The surface this binder covers is a stretch of exposed strands and their neighbouring loops, with aromatic and other nonpolar side chains lying among many acidic ones. It belongs to a DUF402 domain-containing protein from Lapillicoccus sp., and the binder is a nanobody. Every structure and binding effect here comes from computation, not measurement.

Our target: MATHAGAVVRVRYTKYGGSPHWEMDLRDLGEDDHGRWLGSPAGMPMRRPGMESWTEAESAFLVPWRGDFVASFNGPAAPVAIYVDVTDTPSWTTGRVGDEVGRVQGDTVRAVDLDLDVVQLADGTLFVDDEDEFEEHQVRYGYPADVISAAQASCDAVVAAIVAGEEPWASIGHRWSMVAADVGLAPLPDWANGGRS

Our starting nanobody: EVQLVESGGGLVQTGGSLRLSCTASGSISSLNQMGWYRQVPGTQYELVAGISSFGIIVYEDSVKGRFTISRDNAKNTLYLQMNSLKPEDTGMYYCAGLTFGGRHDSWGQGTQVTVSS

This is the structural model for those sequences.
Amino acid sequence: MATHAGAVVRVRYTKYGGSPHWEMDLRDLGEDDHGRWLGSPAGMPMRRPGMESWTEAESAFLVPWRGDFVASFNGPAAPVAIYVDVTDTPSWTTGRVGDEVGRVQGDTVRAVDLDLDVVQLADGTLFVDDEDEFEEHQVRYGYPADVISAAQASCDAVVAAIVAGEEPWASIGHRWSMVAADVGLAPLPDWANGGRS
Amino acid sequence: EVQLVESGGGLVQTGGSLRLSCTASGSISSLNQMGWYRQVPGTQYELVAGISSFGIIVYEDSVKGRFTISRDNAKNTLYLQMNSLKPEDTGMYYCAGLTFGGRHDSWGQGTQVTVSS
């Protein structure tokens, strides 16, 4: 309950097997019955070994209490309205008191990226992306059958929920994207950016 | 699949200008985010300027106001106009693109930019 708007939360993806993948630092927006919500401005850095990218829009990210995904809900001007990364069950590591004056360091959420993405465009078009990559990675990384089945089931469940107009897909995620737009573009602290500069 | 080839690097004096070009061997329509990355002494690449198919443009703070990125999908070409160059801008500049969702990346071989004092 000691959530503070703008507190840094690190999102850390790995590939199956533990190799580093995408990482980003987001701002804690709060919680509801669906999960914990994190925000970014447009242009927030994302990094993986050998590559840097950025968020496309002001966004609210849902880390669900139940479900094997991490979802983003983009502001109304964005061409992609909802983007869902299918993962294993996201797991949290609680932040710790800081080293100088007892400041709390931000929490971290970790998830294994399992390739499948559910995408809804601003015009309502809904599709699943990277199915061929999912098939290739099953062999390359040796996904167990239960991991494959769970990823497919999660993808199907998200698609079905969006088609059915269920929350948070219908309206709640959009309302959180408006909260994210109000967080502003304040730079992240150096430790949140990995001390790059 | 898509091959990227950079050009336009070279030696220039402080305060000078260069224009980098990155031409694709195929359609860049499959690449959502494209950008210019530089490798300075060390092993890390850093994003200098990026542009997405959705029109979002980002710049590293140190180049903002001096560099301009643009993308011409009809010509399959990405550009970086570099003005008011400083010795700190010296490095190997790479053109790179990411497919939607960041799953696949394509990289050029790089073009050297050297800014003499």

Numbering runs sequentially along each chain, with no antibody scheme. At the outset, the binder's CDR1 and CDR2 gather around the target's W54 and E56, while its framework covers the target's M51 and E52. CDR3 reaches across to the target's R48, Y83 and a cluster of aspartates. Each round makes swaps in the binder, working from the best design so far, which we call the template.

We begin with S52→R + G102→L, and predicted binding drops sharply. The binder's S52 hydrogen-bonds to the target's E56, while G102 only grazes the target's W22 and R48. The variant cannot be placed reliably, so we have no new contacts to read. Either larger side chain might crowd the interface. We keep the starting design.

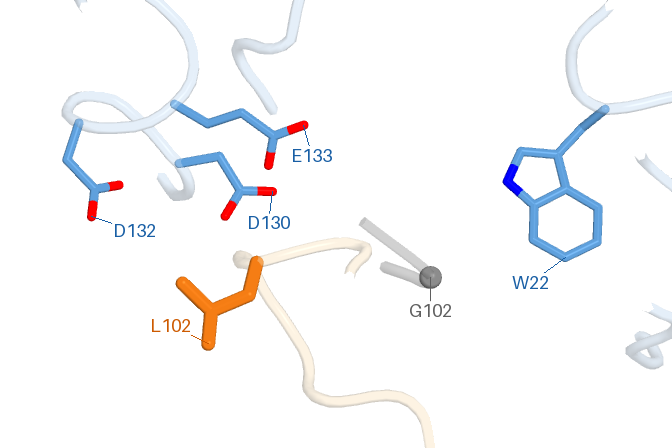
G102→L near the target's W22, D130, D132 and E133, with the variant laid onto the earlier pose, the old side chain gray, the new one orange and target residues blue. The close-ups each come from a single predicted structure, whose polar contacts are dashed; the discussion ignores those that don't recur across predictions.

The thing to know about R103→K + D105→E, both in CDR3, is that the pair strengthens the predicted interaction. Arginine forms salt bridges with the target's D113, D117 and D130. Lysine keeps the D113 bridge and a hydrogen bond to the D115 backbone, and lies against D130 and E133. Glutamate, like the aspartate before it, pairs with the target's R48 and touches M51. Both charges still complement the target, but the contacts don't explain the gain. This becomes the template.

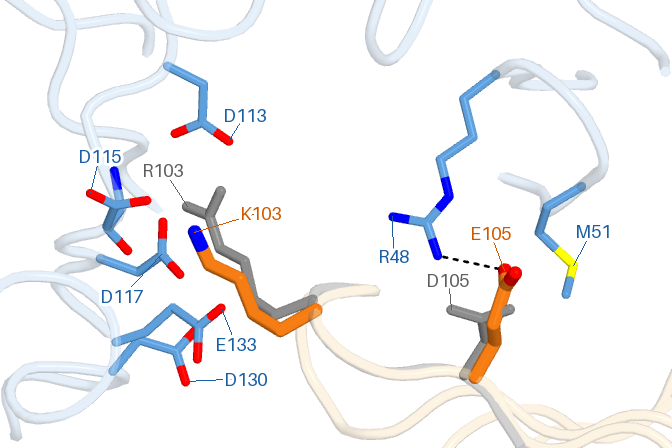
R103→K + D105→E with the target's R48, M51, D113, D115, D117, D130 and E133.

With F100→H + K103→R, the binder may well bind much less avidly. F100 rests against the target's V80, Y83 and V119, whereas the more polar histidine turns to hydrogen-bond with D129. The restored arginine finds no lasting partner, and the binder's S52 loses its bond to the target's E56. Since arginine engages the aspartates in the starting design, I suspect the lost nonpolar packing, though the swaps aren't separated. The template stays.

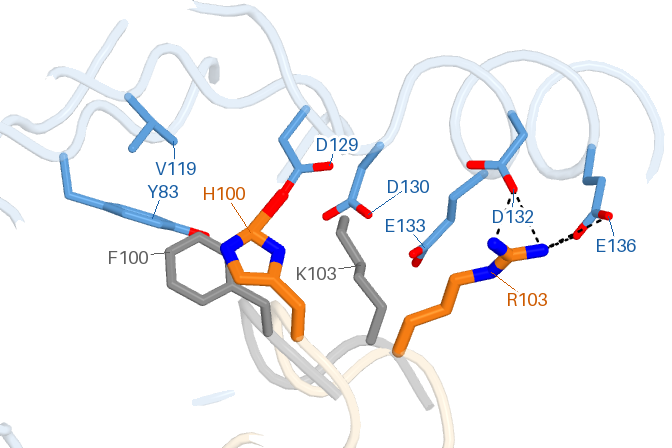
F100→H + K103→R with the target's Y83, V119, D129, D130 and E133.

Given N32→D + G101→S, predicted binding falls. In CDR1, N32 only brushes the target's E56, and aspartate puts a negative charge beside that glutamate, which probably repels it. Position 101 makes only glancing contact as either glycine or serine, but neighbouring F100 loses the target's Y83. Both swaps are dropped.

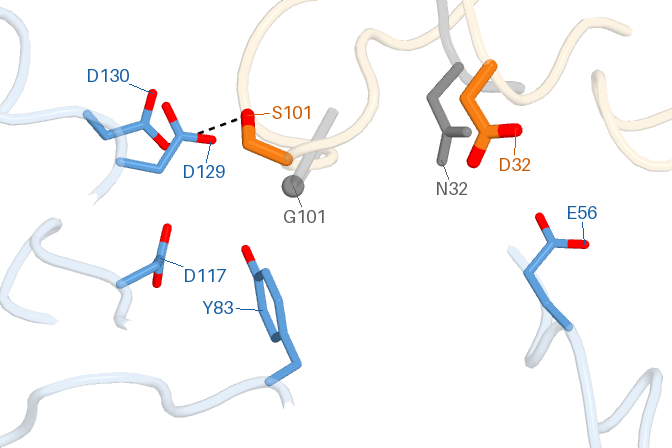
N32→D + G101→S with the target's E56, Y83, D117, D129 and D130.

Next is E105→S on its own, which weakens the modelled interaction. Glutamate pairs with the target's R48 and lies along M51, while the short, neutral serine hardly reaches either. That suggests the charge and reach of an acidic side chain are useful here, and we keep E105.

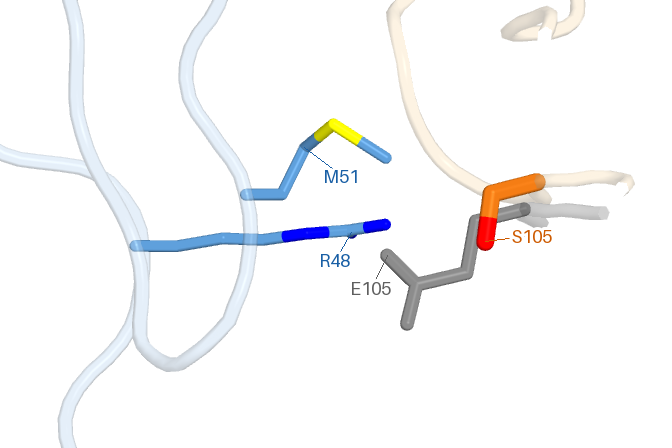
E105→S with the target's R48 and M51.

With I51→Y in CDR2, we expect far less avid binding. Both side chains merely skim the target's W54, so direct contact explains little. Farther off, the binder's F100 loses the target's V119, and K103 loses the D115 backbone while gaining a salt bridge to D85. Position 51 usually points into a nanobody's core, where tyrosine may distort the loops. Isoleucine stays.

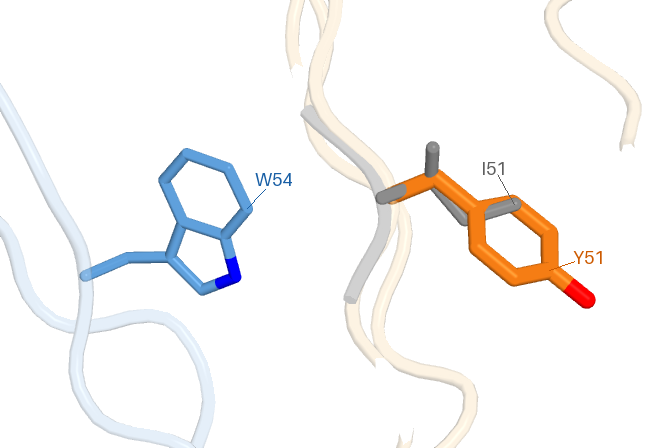
I51→Y with the target's W54.

Binding, given S52→N + F100→R, is predicted to drop steeply. Asparagine bonds to the backbone of the target's E56, while the binder's Q33 and I56 lose their hold on that residue. Arginine keeps the target's Y83, touches F127 and forms a salt bridge with D129, but gives up V80 and V119. A new ion pair apparently cannot make up for these combined losses, and the template is unchanged.

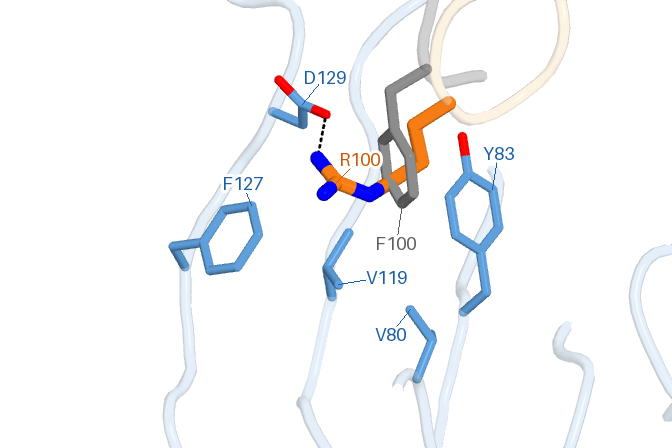
F100→R with the target's V80, Y83, V119, F127 and D129.

What to know about I56→F, in CDR2, is that it strengthens the computed interaction. Isoleucine leans only on the target's E56. Phenylalanine keeps that contact and spreads over A42, G43 and W54. The broad ring probably buries more surface, enough to outweigh the binder's Y37 and F54 losing their packing against the target's E52 and V80, respectively. F56 joins the template.

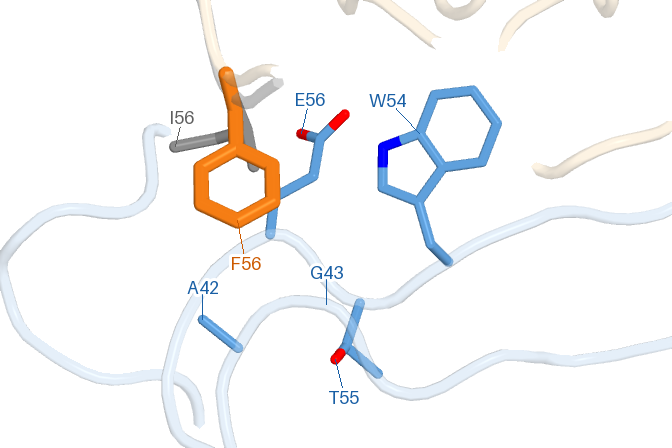
I56→F with the target's A42, G43, W54, T55 and E56.

With N32→T + K103→L, the binder is likely to hold on much less avidly. Threonine, like asparagine, scarcely meets the target's E56. In this template K103 forms salt bridges with the target's D117 and D130 and bonds to the D115 backbone. Leucine lies against D130 and E133 but can do neither job. An uncharged side chain among these acids is the likelier culprit, and neither swap is kept.

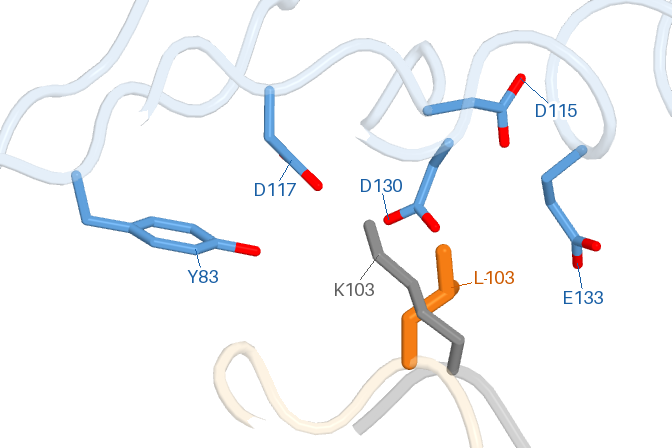
K103→L with the target's Y83, D115, D117, D130 and E133.

Given H104→S, predicted binding stays about level. Histidine only grazes the target's E133, and serine only grazes E133 and R48. Next door, K103 loses its D130 salt bridge and D115 bond while settling against E133, with little net effect. Position 104 seems peripheral, and the template keeps histidine.

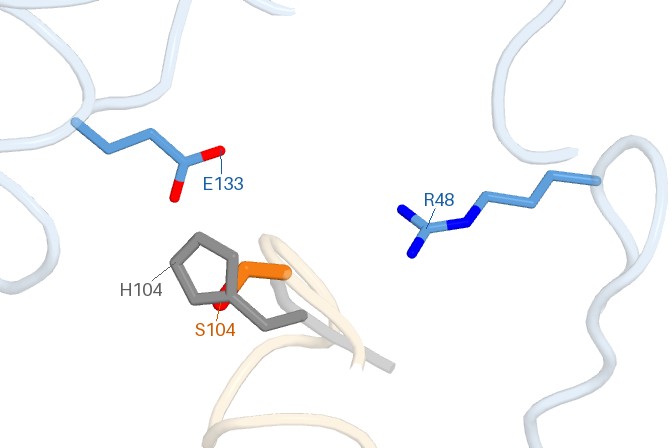
H104→S with the target's R48 and E133.

Now take N32→H + F54→Y, which strengthens the predicted interaction. Where asparagine hardly touches the target's E56, histidine both hydrogen-bonds to it and rests against it. Tyrosine sits on the target's P79 just as phenylalanine does, and the binder's Y37 regains its packing with the target's E52. The histidine bond is an appealing explanation, but the swaps arrive together, and both enter the template.

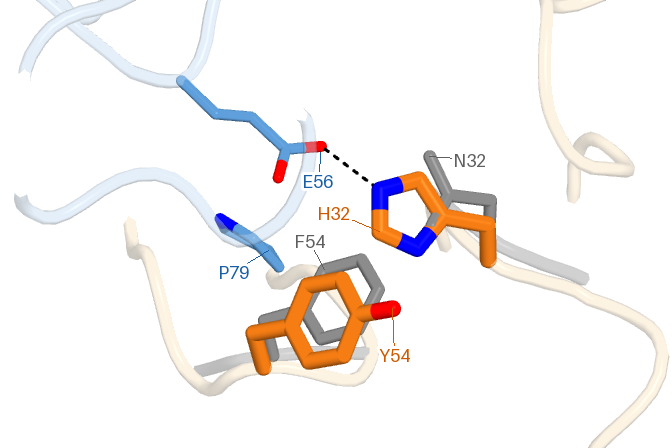
N32→H + F54→Y with the target's E56 and P79.

With Y54→F + H104→P, the binder may well bind far less avidly. Either ring at position 54 meets the target's P79. Proline moves position 104 from the fringe of the target's E133 onto R48, and the binder's E105 loses both its R48 salt bridge and its M51 contact. Proline's constrained backbone plausibly bends CDR3 out of register, though the reversal at 54 may contribute. We keep the template.

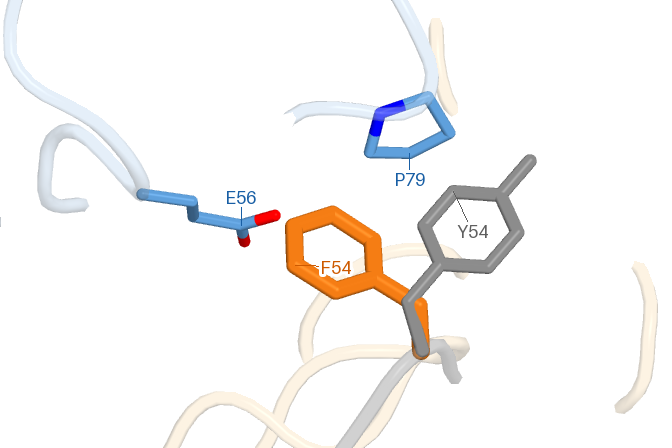
Y54→F with the target's E56 and P79.

Given H104→S again, now in the updated template, computed binding is essentially level. The faint touch on the target's E133 disappears, and the binder's L98 picks up the target's S53. This side chain again appears to contribute little, and histidine remains.

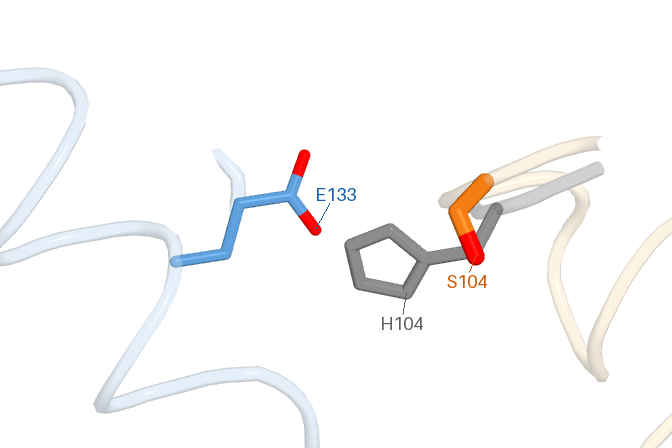
H104→S with the target's E133.

The point about Q33→V + Y54→L is that the pair greatly weakens the modelled interaction. The binder's Q33 hydrogen-bonds to the target's S53, E56 and W54 backbone, and also lies against W54. Valine's side chain cannot make such bonds, and leucine removes the ring from the target's P79. No dependable binding position emerges, so these explanations are inferences from the template, which stands.

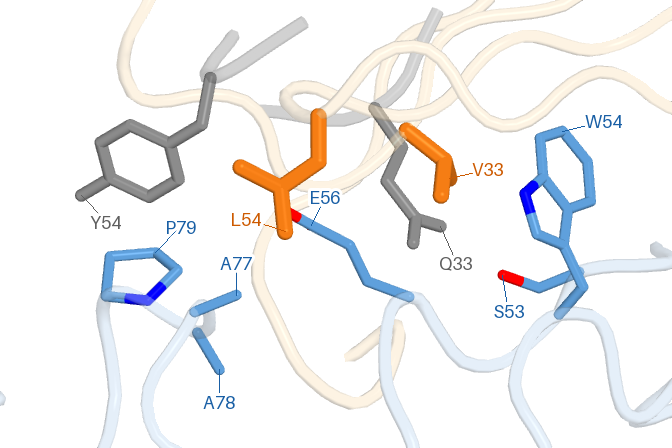
Q33→V + Y54→L with the target's S53, W54, E56 and P79.

With L98→F in CDR3, expect much less avid binding. Both residues contact the target's M51, but the surroundings shift. The binder's S52 and G102 lose their hydrogen bonds to the target's E56 and R48, respectively, and Y37 loses its packing against E52. New contacts from the binder's Q33 and Q44 evidently don't compensate. The bulkier ring may wedge the surfaces apart, so leucine stays.

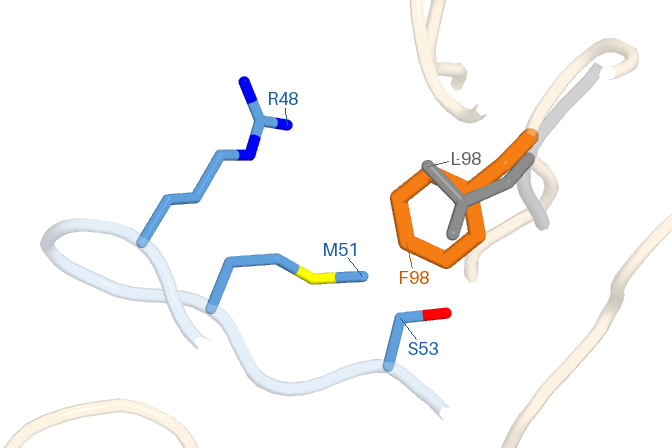
L98→F with the target's R48, M51 and S53.

Predicted binding, given M34→V + G50→V, falls a long way. The binder's M34 and G50 only skim the target's W54, yet the variant has no trustworthy placement. Valine at 50 might fill room that the tryptophan needs, or valine at 34 might disturb the nanobody's core. The contacts can't decide, and we discard both.

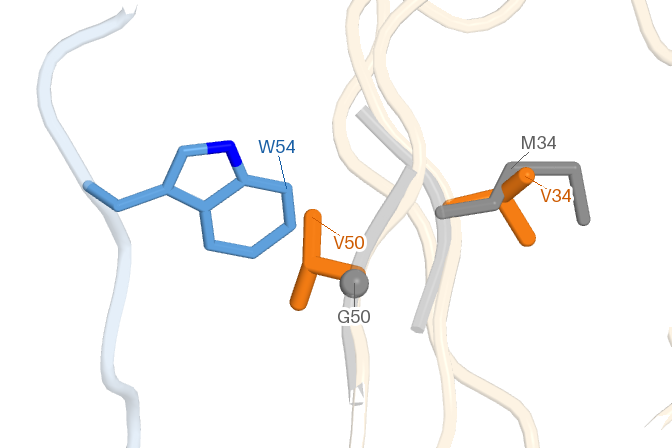
M34→V + G50→V near the target's W54, with the variant laid onto the earlier pose.

As for S52→R + F100→I, the pair severely weakens the predicted interaction, and the binder shifts on the target. Arginine loses serine's bond to the target's E56 and finds no stable partner, despite its opposite charge. Isoleucine leaves the target's V80, Y83 and V119 and just brushes F127. The binder's Q33 also loses its bonds to the target's W54 and E56. Shape seems to matter beyond charge or hydrophobicity, and the template holds.

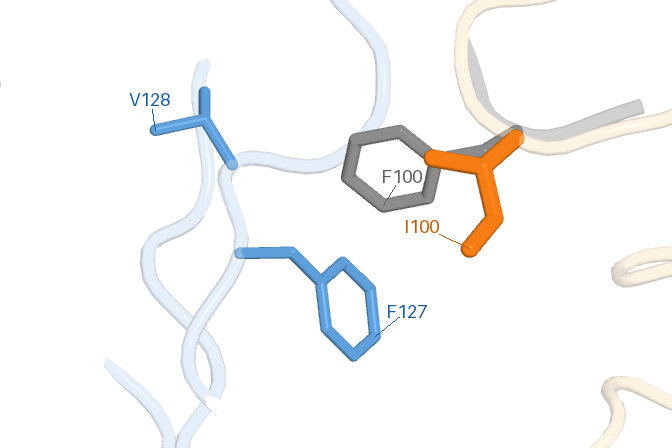
F100→I with the target's F127 and V128, the old binder laid onto the new pose.

The best design overall therefore carries N32→H + F54→Y + I56→F + R103→K + D105→E. It is predicted to bind far better than the starting nanobody, with a confidently modelled interface.

Here is its sequence: EVQLVESGGGLVQTGGSLRLSCTASGSISSLHQMGWYRQVPGTQYELVAGISSYGFIVYEDSVKGRFTISRDNAKNTLYLQMNSLKPEDTGMYYCAGLTFGGKHESWGQGTQVTVSS

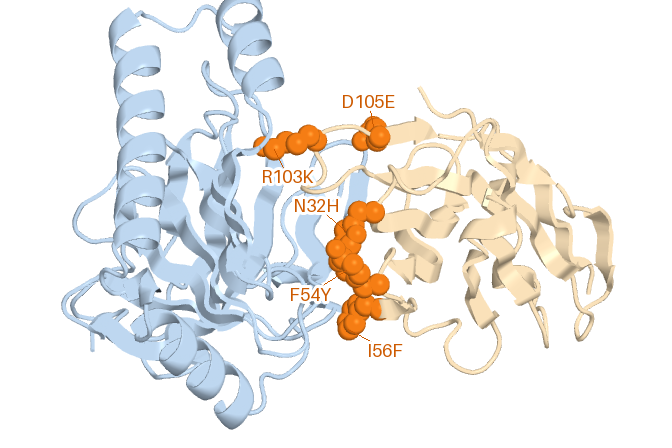
The whole final complex, with the target pale blue, the binder pale orange and the side chains that differ from the start as orange spheres.

So what does this target want? Around its E56, the predictions favor hydrogen-bond donors that fit closely: the binder's H32, Q33 and small S52. They favor aromatic rings at binder position 54 against the target's P79, at 56 over A42, G43 and W54, and at 100 against V80, Y83 and V119. They also favor matched charges, with lysine at 103 among the target's aspartates and glutamate at 105 beside R48. The binder's Y37, L47, V58, L98 and W107 supply the packing along the target's strand from M51 to W54.

The clearest things to avoid, from single swaps, are tyrosine at binder position 51, phenylalanine at 98 and serine at 105. With less certainty, because they come in pairs, the predictions disfavor an acid at 32, extra bulk at 50, 52 or 102, replacing Q33 or F100, an uncharged residue at 103, and proline at 104, a position that otherwise tolerates serine.